The starting design is a 122-residue nanobody modelled against a LytTR family DNA-binding domain-containing protein from Caulobacteraceae.

Target sequence: MTRAAARPNCLTVASARGVERVPLCDILAVVGADDYVELRLRKGRRLLHAARLDRLEAELPSVFLRVHRSVIANLAHARGFEREDGRNRLLMDEGLPLPISRSRVSAVRDALDDRAVVEPAST

Starting nanobody: QVQLQESGGGLVQAGGSLRLSCAASGTIYRIIAMGWYRQAPGKERELVASIFRSGYTIYADSVKGRFTISRDNAKNTVYLQMNSLKPEDTAVYYCAVNGIGDPDSGEYNFYWGQGTQVTVSS

Modelled complex:
């Protein structure tokens, strides 16, 4: 019989100032280009990380869901889903909007449990 | 504090089946996802399957069609039915729970079990 031990998960980020261990719960989103990503953290912090988005997608827990070709969202921080001007957006904590690719809308909606679709603002 | 009780591992012949289970208890404010990861000797831990509170499921490509994840919300228990097992499935399987508290609290929200060995012989 095994018993769980609580184990905090961090992402190790190398920067110009050295190495920082970033708690996963502090990451709202990962926004990327080919060789670098920008971590969007709680309290408006942003960090650059020398990593590829597809590798981070494979390594991060499943609640970090690829929502757009250039965006991974931490669904623990998702508030809801909105449609505005023909575009689909994921609404995150702290007012951070993230784009959702059309091909990923169903997966994102299915992963959001009772965090319901947010009514879009008027045009 | 969170406790995870894993069971169902063991030794099985190729082509056989096993069913893993994991029950979560303790002070978890809200479970968003539960699932399994596995780690073979000398390799990195990888996702096997996860199920969200909503019922949405994610599977690694290597197990699709052979493994099925399911959940009993009343018991905070997740199950992994593993069919058509292959020697490549040999690994320690870890139950994982992503629980979340208040979105602004910064509380730790990802928990691992201690692992159960699955060995698939040729």
């Amino acid at each position: 019989m095994t018993r769980a031990a609580a184990r905090p998960n961090c992402l190790t980020v190398a920067s110009a100032r050295g190495v920082e261990r970033v708690p996963l719960c502090d990451i709202l989103a990962v926004v990327g280009a080919d060789d670098y990503v920008e971590l969007r953290l709680r309290k408006g912090r942003r960090l650059l990380h020398a990593a590829r988005l597809d590798r981070l997608e494979a390594e991060l827990p499943s609640v970090f869901l690829r929502v757009h070709r250039s965006v991974i969202a931490n669904l623990a921080h998702a508030r809801g889903f909105e449609r505005e001007d023909g575009r689909n957006r994921l609404l995150m904590d702290e007012g951070l909007p993230l784009p959702i690719s059309r091909s990923r809308v169903s997966a994102v909606r299915d992963a959001l449990d009772d965090r319901a679709v947010v009514e879009p603002a008027s045009t | 504090q969170v406790q995870l009780q894993e069971s169902g591992g063991g030794l099985v012949q190729a082509g056989g089946s096993l069913r893993l289970s994991c029950a979560a208890s303790g002070t978890i404010y809200r479970i968003i996802a539960m699932g399994w990861y596995r780690q073979a000797p000398g390799k990195e831990r990888e996702l096997v399957a996860s199920i969200f509170r909503s019922g949405y499921t994610i599977y690694a490509d290597s197990v699709k069609g052979r493994f099925t994840i399911s959940r009993d919300n009343a018991k905070n228990t997740v199950y992994l039915q593993m069919n058509s097992l292959k020697p490549e499935d040999t690994a320690v399987y870890y139950c994982a729970v992503n629980g979340i508290g208040d979105p602004d609290s910064g509380e730790y929200n990802f928990y691992w079990g201690q692992g159960t060995q699955v060995t698939v012989s040729s």

Numbering is sequential along each chain, not by an antibody scheme. In CDR2, S50 hydrogen-bonds to target S62, F52 rests on target V63 and A111, and Y56 lies against the target helix bearing A107, D110 and A111. CDR1 reaches target A76 and D114, while CDR3 and the framework meet the target's N-terminal segment and P61–V63 loop. Every structure here, and every gain, loss or tie, is estimated by computation rather than measured.

## Mutant 1

Changing S to W at position 54, Y to M at 56 and I to M at 100 gives a mutant far inferior by the score. In the parent, S54 hydrogen-bonds to the target's D110 backbone, Y56 covers the helix, and I100 has no stable partner. The mutant cannot be placed reliably. Disruption of CDR2 is plausible, but no mutation is isolated.

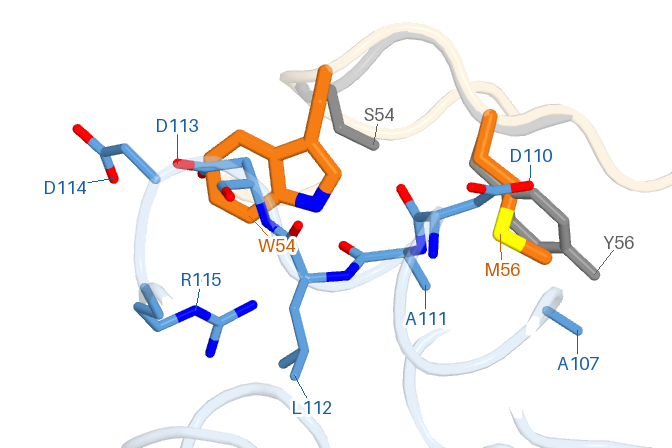
S54W and Y56M, overlaid on the parent's pose near target A107, D110, A111 and D113, with old side chains gray, new ones orange and target residues blue. Only one of the repeated predictions is pictured each time, with dashes for its possible hydrogen bonds; the discussion ignores those that don't recur across predictions.

## Mutant 2

F to L at position 52, with G to S at 106, is far inferior to the parent. F52 sits on target V63 and A111, whereas G106 only grazes target R42. No dependable pose emerges; leucine may fill the hydrophobic patch less well than the ring.

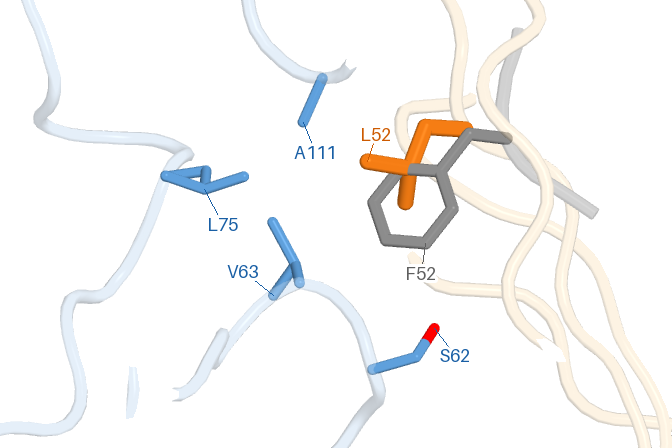
F52L beside target S62, V63, L75 and A111.

## Mutant 3

This mutant carries I to T at position 58, I to V at 100 and S to T at 105. By the score it is far inferior. The parent's I58 brushes target S62 and L65, and its S105 brushes target R42. Such faint contacts do not explain the drop, and the new placement is uncertain.

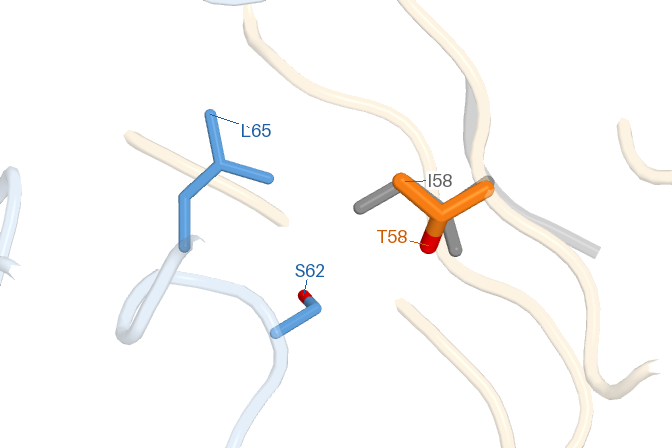
I58T near target S62 and L65.

## Mutant 4

R to K at position 30 leaves the score about level, and the parent stays. The CDR1 salt bridge to target D114 disappears although the charge is kept, while binder F110 gains a backbone hydrogen bond to target N9. The two may cancel, or the bridge may matter little.

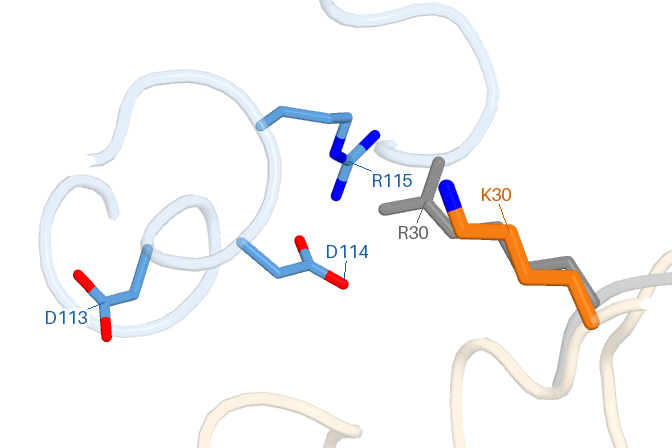
R30K near target D113, D114 and R115.

## Mutant 5

With S to D at position 105 and G to Q at 106, the design is inferior by the score. Both original CDR3 residues skim target R42. Aspartate could in principle pair with that arginine, but there is no trustworthy pose to show it.

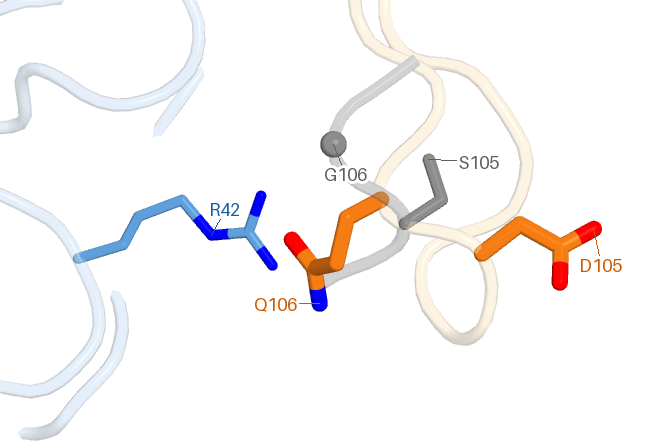
S105D and G106Q beside target R42.

## Mutant 6

Combining I to T at position 58, N to A at 98 and G to R at 106 proves far inferior. Of the replaced residues, only N98 has a substantial contact, with target V63. The mutant's placement is unresolved, and any of the three mutations could be responsible.

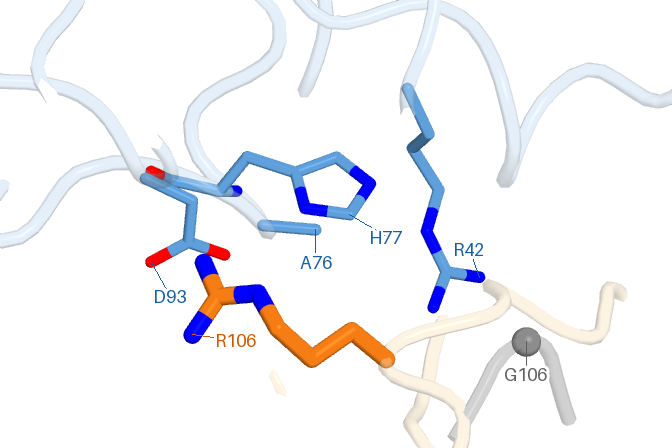
G106R, overlaid on the parent's pose near target R42, A76, H77 and D93.

## Mutant 7

A to N at position 33, N to V at 98 and N to W at 109 together are superior by the score, and all are carried forward. A33 only brushes target S62 and V63, but the longer, polar N33 hydrogen-bonds to that serine. Neither V98 nor W109 holds a consistent contact here. The new CDR1 bond is a plausible contributor, though it is not tested alone.

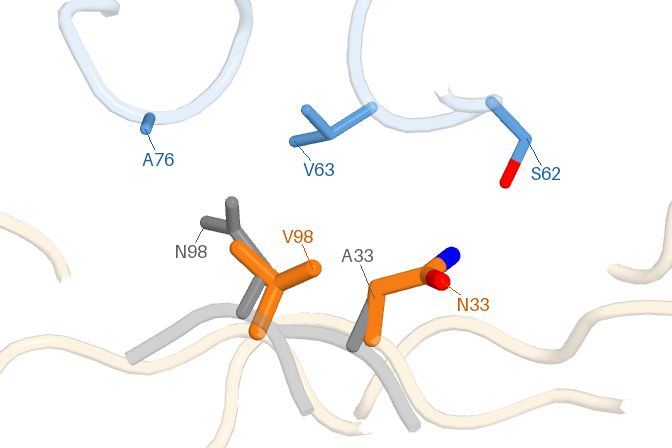
A33N and N98V near target S62, V63 and A76.

## Mutant 8

Y to R at position 111 is inferior to the new parent. Neither side chain engages the target persistently in this background, so the contacts leave the loss unexplained.

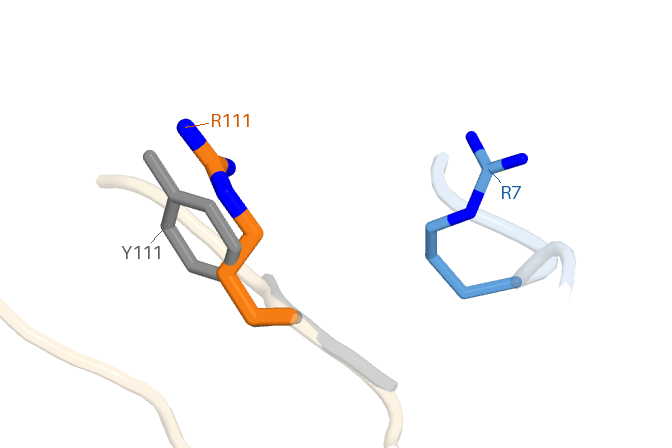
Y111R near target R7, with the parent overlaid on the mutant's pose.

## Mutant 9

Mutating I to R at position 32 and S to A at 54 makes the design far inferior. In the parent, I32 leans on target A76, and S54 hydrogen-bonds to the target's D110 backbone. No reliable pose results. A charge at a nonpolar contact, a missing hydroxyl, or both may be the cause.

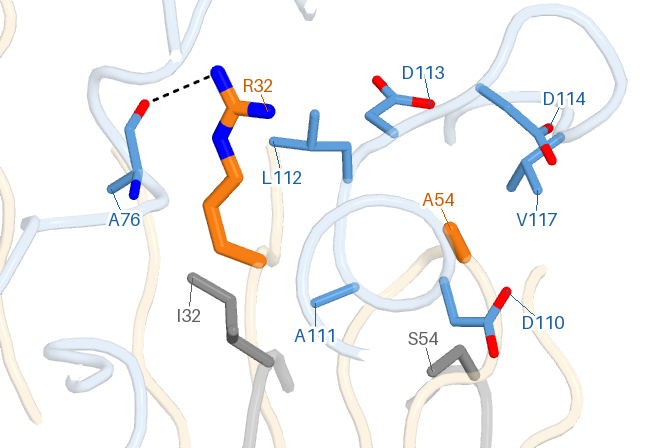
I32R and S54A near target A76, D110 and D113.

## Mutant 10

F to L at position 110 is superior by the score and becomes the parent. F110 lies against target N9; L110 keeps that contact, adds a backbone hydrogen bond to it and meets target P61. Binder W112 also regains its hydrogen bond to target N9. The smaller side chain probably lets the end of CDR3 settle closer.

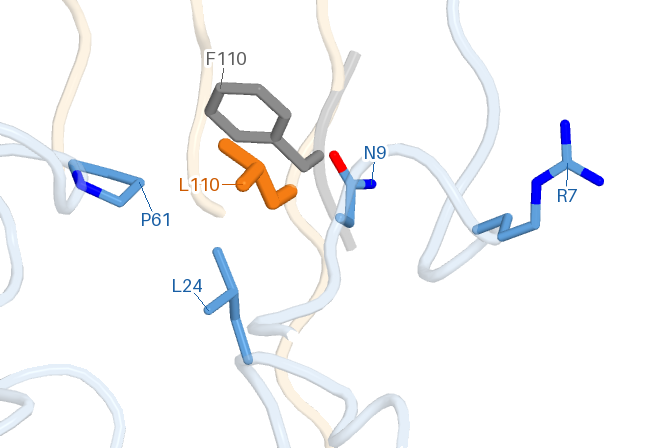
F110L among target R7, N9, L24 and P61.

## Mutant 11

The pair I to F at position 100 and Y to K at 108 is far inferior. Y108 covers target C25 and A76, whereas K108 finds no lasting partner. The binder shifts, bringing F100 onto target A76 and W109 onto target L24 and C25. This packing apparently fails to repay the lost ring and the lost hydrogen bonds from N33 to target S62 and W112 to target N9.

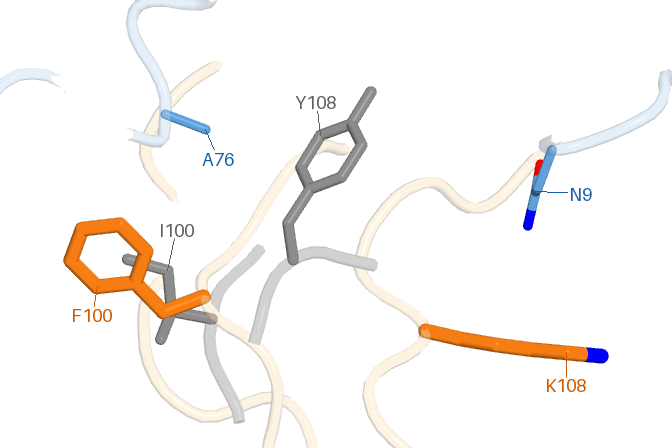
I100F and Y108K near target N9 and A76, with the parent overlaid on the mutant's pose.

## Mutant 12

Here F goes to Y at position 52 and Y to E at 108, and the result is far inferior by the score. The parent's F52 sits against target V63, L75 and A111, and its Y108 against target C25 and A76. Added polarity may suit neither nonpolar patch, though the mutant's pose is too uncertain to tell.

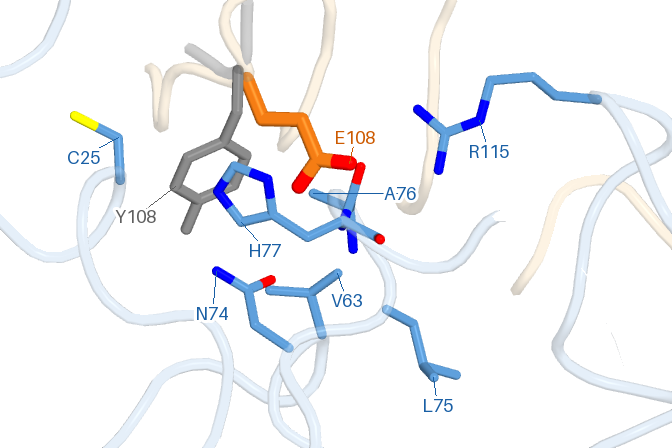
Y108E, overlaid on the parent's pose near target C25, A76 and H77.

## Mutant 13

F to Y at position 52, V to L at 98 and L to P at 110 yield a far inferior mutant, without a credible pose. All three sites touch the target in this parent, V98 at target V63. Proline lacks an amide hydrogen and could break the backbone bond to target N9, but its effect cannot be separated from the others.

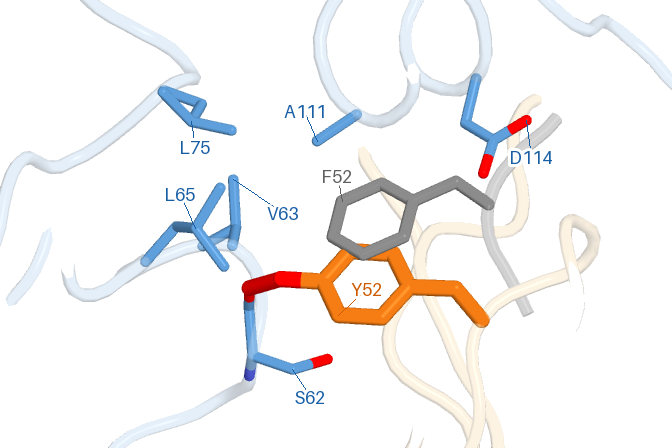
F52Y near target V63, L65, L75 and A111.

## Mutant 14

On its own, F to V at position 52 is far inferior by the score. The complex is no longer modelled with confidence. Valine is probably too short to span target V63, L75 and A111. The mutants containing leucine or tyrosine here also fit a preference for a large, wholly nonpolar ring.

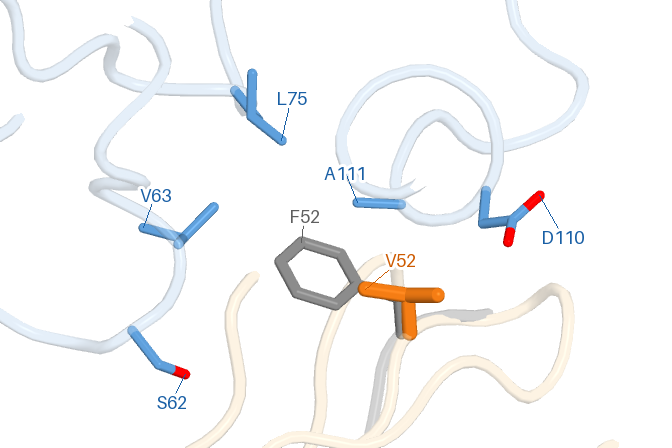
F52V, overlaid on the parent's pose near target V63, L75 and A111.

## Mutant 15

I to Q at position 58 with V to Y at 98 is superior by the score, and both are kept. Q58, like isoleucine, only grazes target S62 and L65. Where V98 meets just target V63, Y98 also reaches target C25 and A76 and hydrogen-bonds to target N74. The pose shifts: S54 gains a hydrogen bond to the target's A111 backbone, the G106 backbone bonds to target R42, and Y37 leaves target P61. The contacts suggest that tyrosine's reach helps, but the two mutations are not separated.

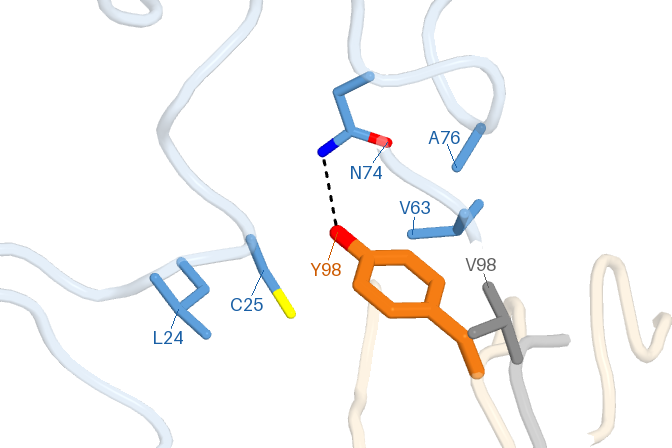
V98Y among target L24, C25, V63, N74 and A76.

## Final design

Mutant 15 is the best overall, far superior to the start by the score, with a confidently predicted interface. Its new residues are N33, Q58, Y98, W109 and L110.

Final sequence: QVQLQESGGGLVQAGGSLRLSCAASGTIYRIINMGWYRQAPGKERELVASIFRSGYTQYADSVKGRFTISRDNAKNTVYLQMNSLKPEDTAVYYCAVYGIGDPDSGEYWLYWGQGTQVTVSS

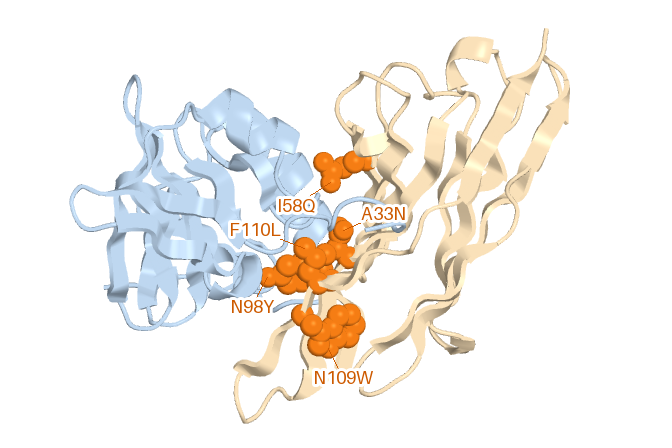
The final complex, with the target pale blue, the binder pale orange and side chains that differ from the start as orange spheres.

## What the target wants

The predictions favor aromatic side chains over the target's nonpolar patches: F52 on target V63, L75 and A111, Y56 along the helix, and Y98 and Y108 on target C25 and A76. These last two tyrosines also hydrogen-bond to target N74 and D93, respectively. Aliphatic residues suit position 32, against target A76, and position 110, where leucine is preferred to phenylalanine and joins W112 in bonding to target N9.

Polar groups complete the modelled interface. N33, Y37 and S50 converge on target S62, and the small S54 bonds to the backbone of target D110 and A111. E44 and R53 form salt bridges with target R55 and D114, though neither is tested by mutation.

The predictions argue most clearly against replacing F52, and also disfavor arginine at 111. On the weaker evidence of combined mutations, they discourage charges at 32 or 108, proline at 110, and replacing S54, Y56, I100 or G106.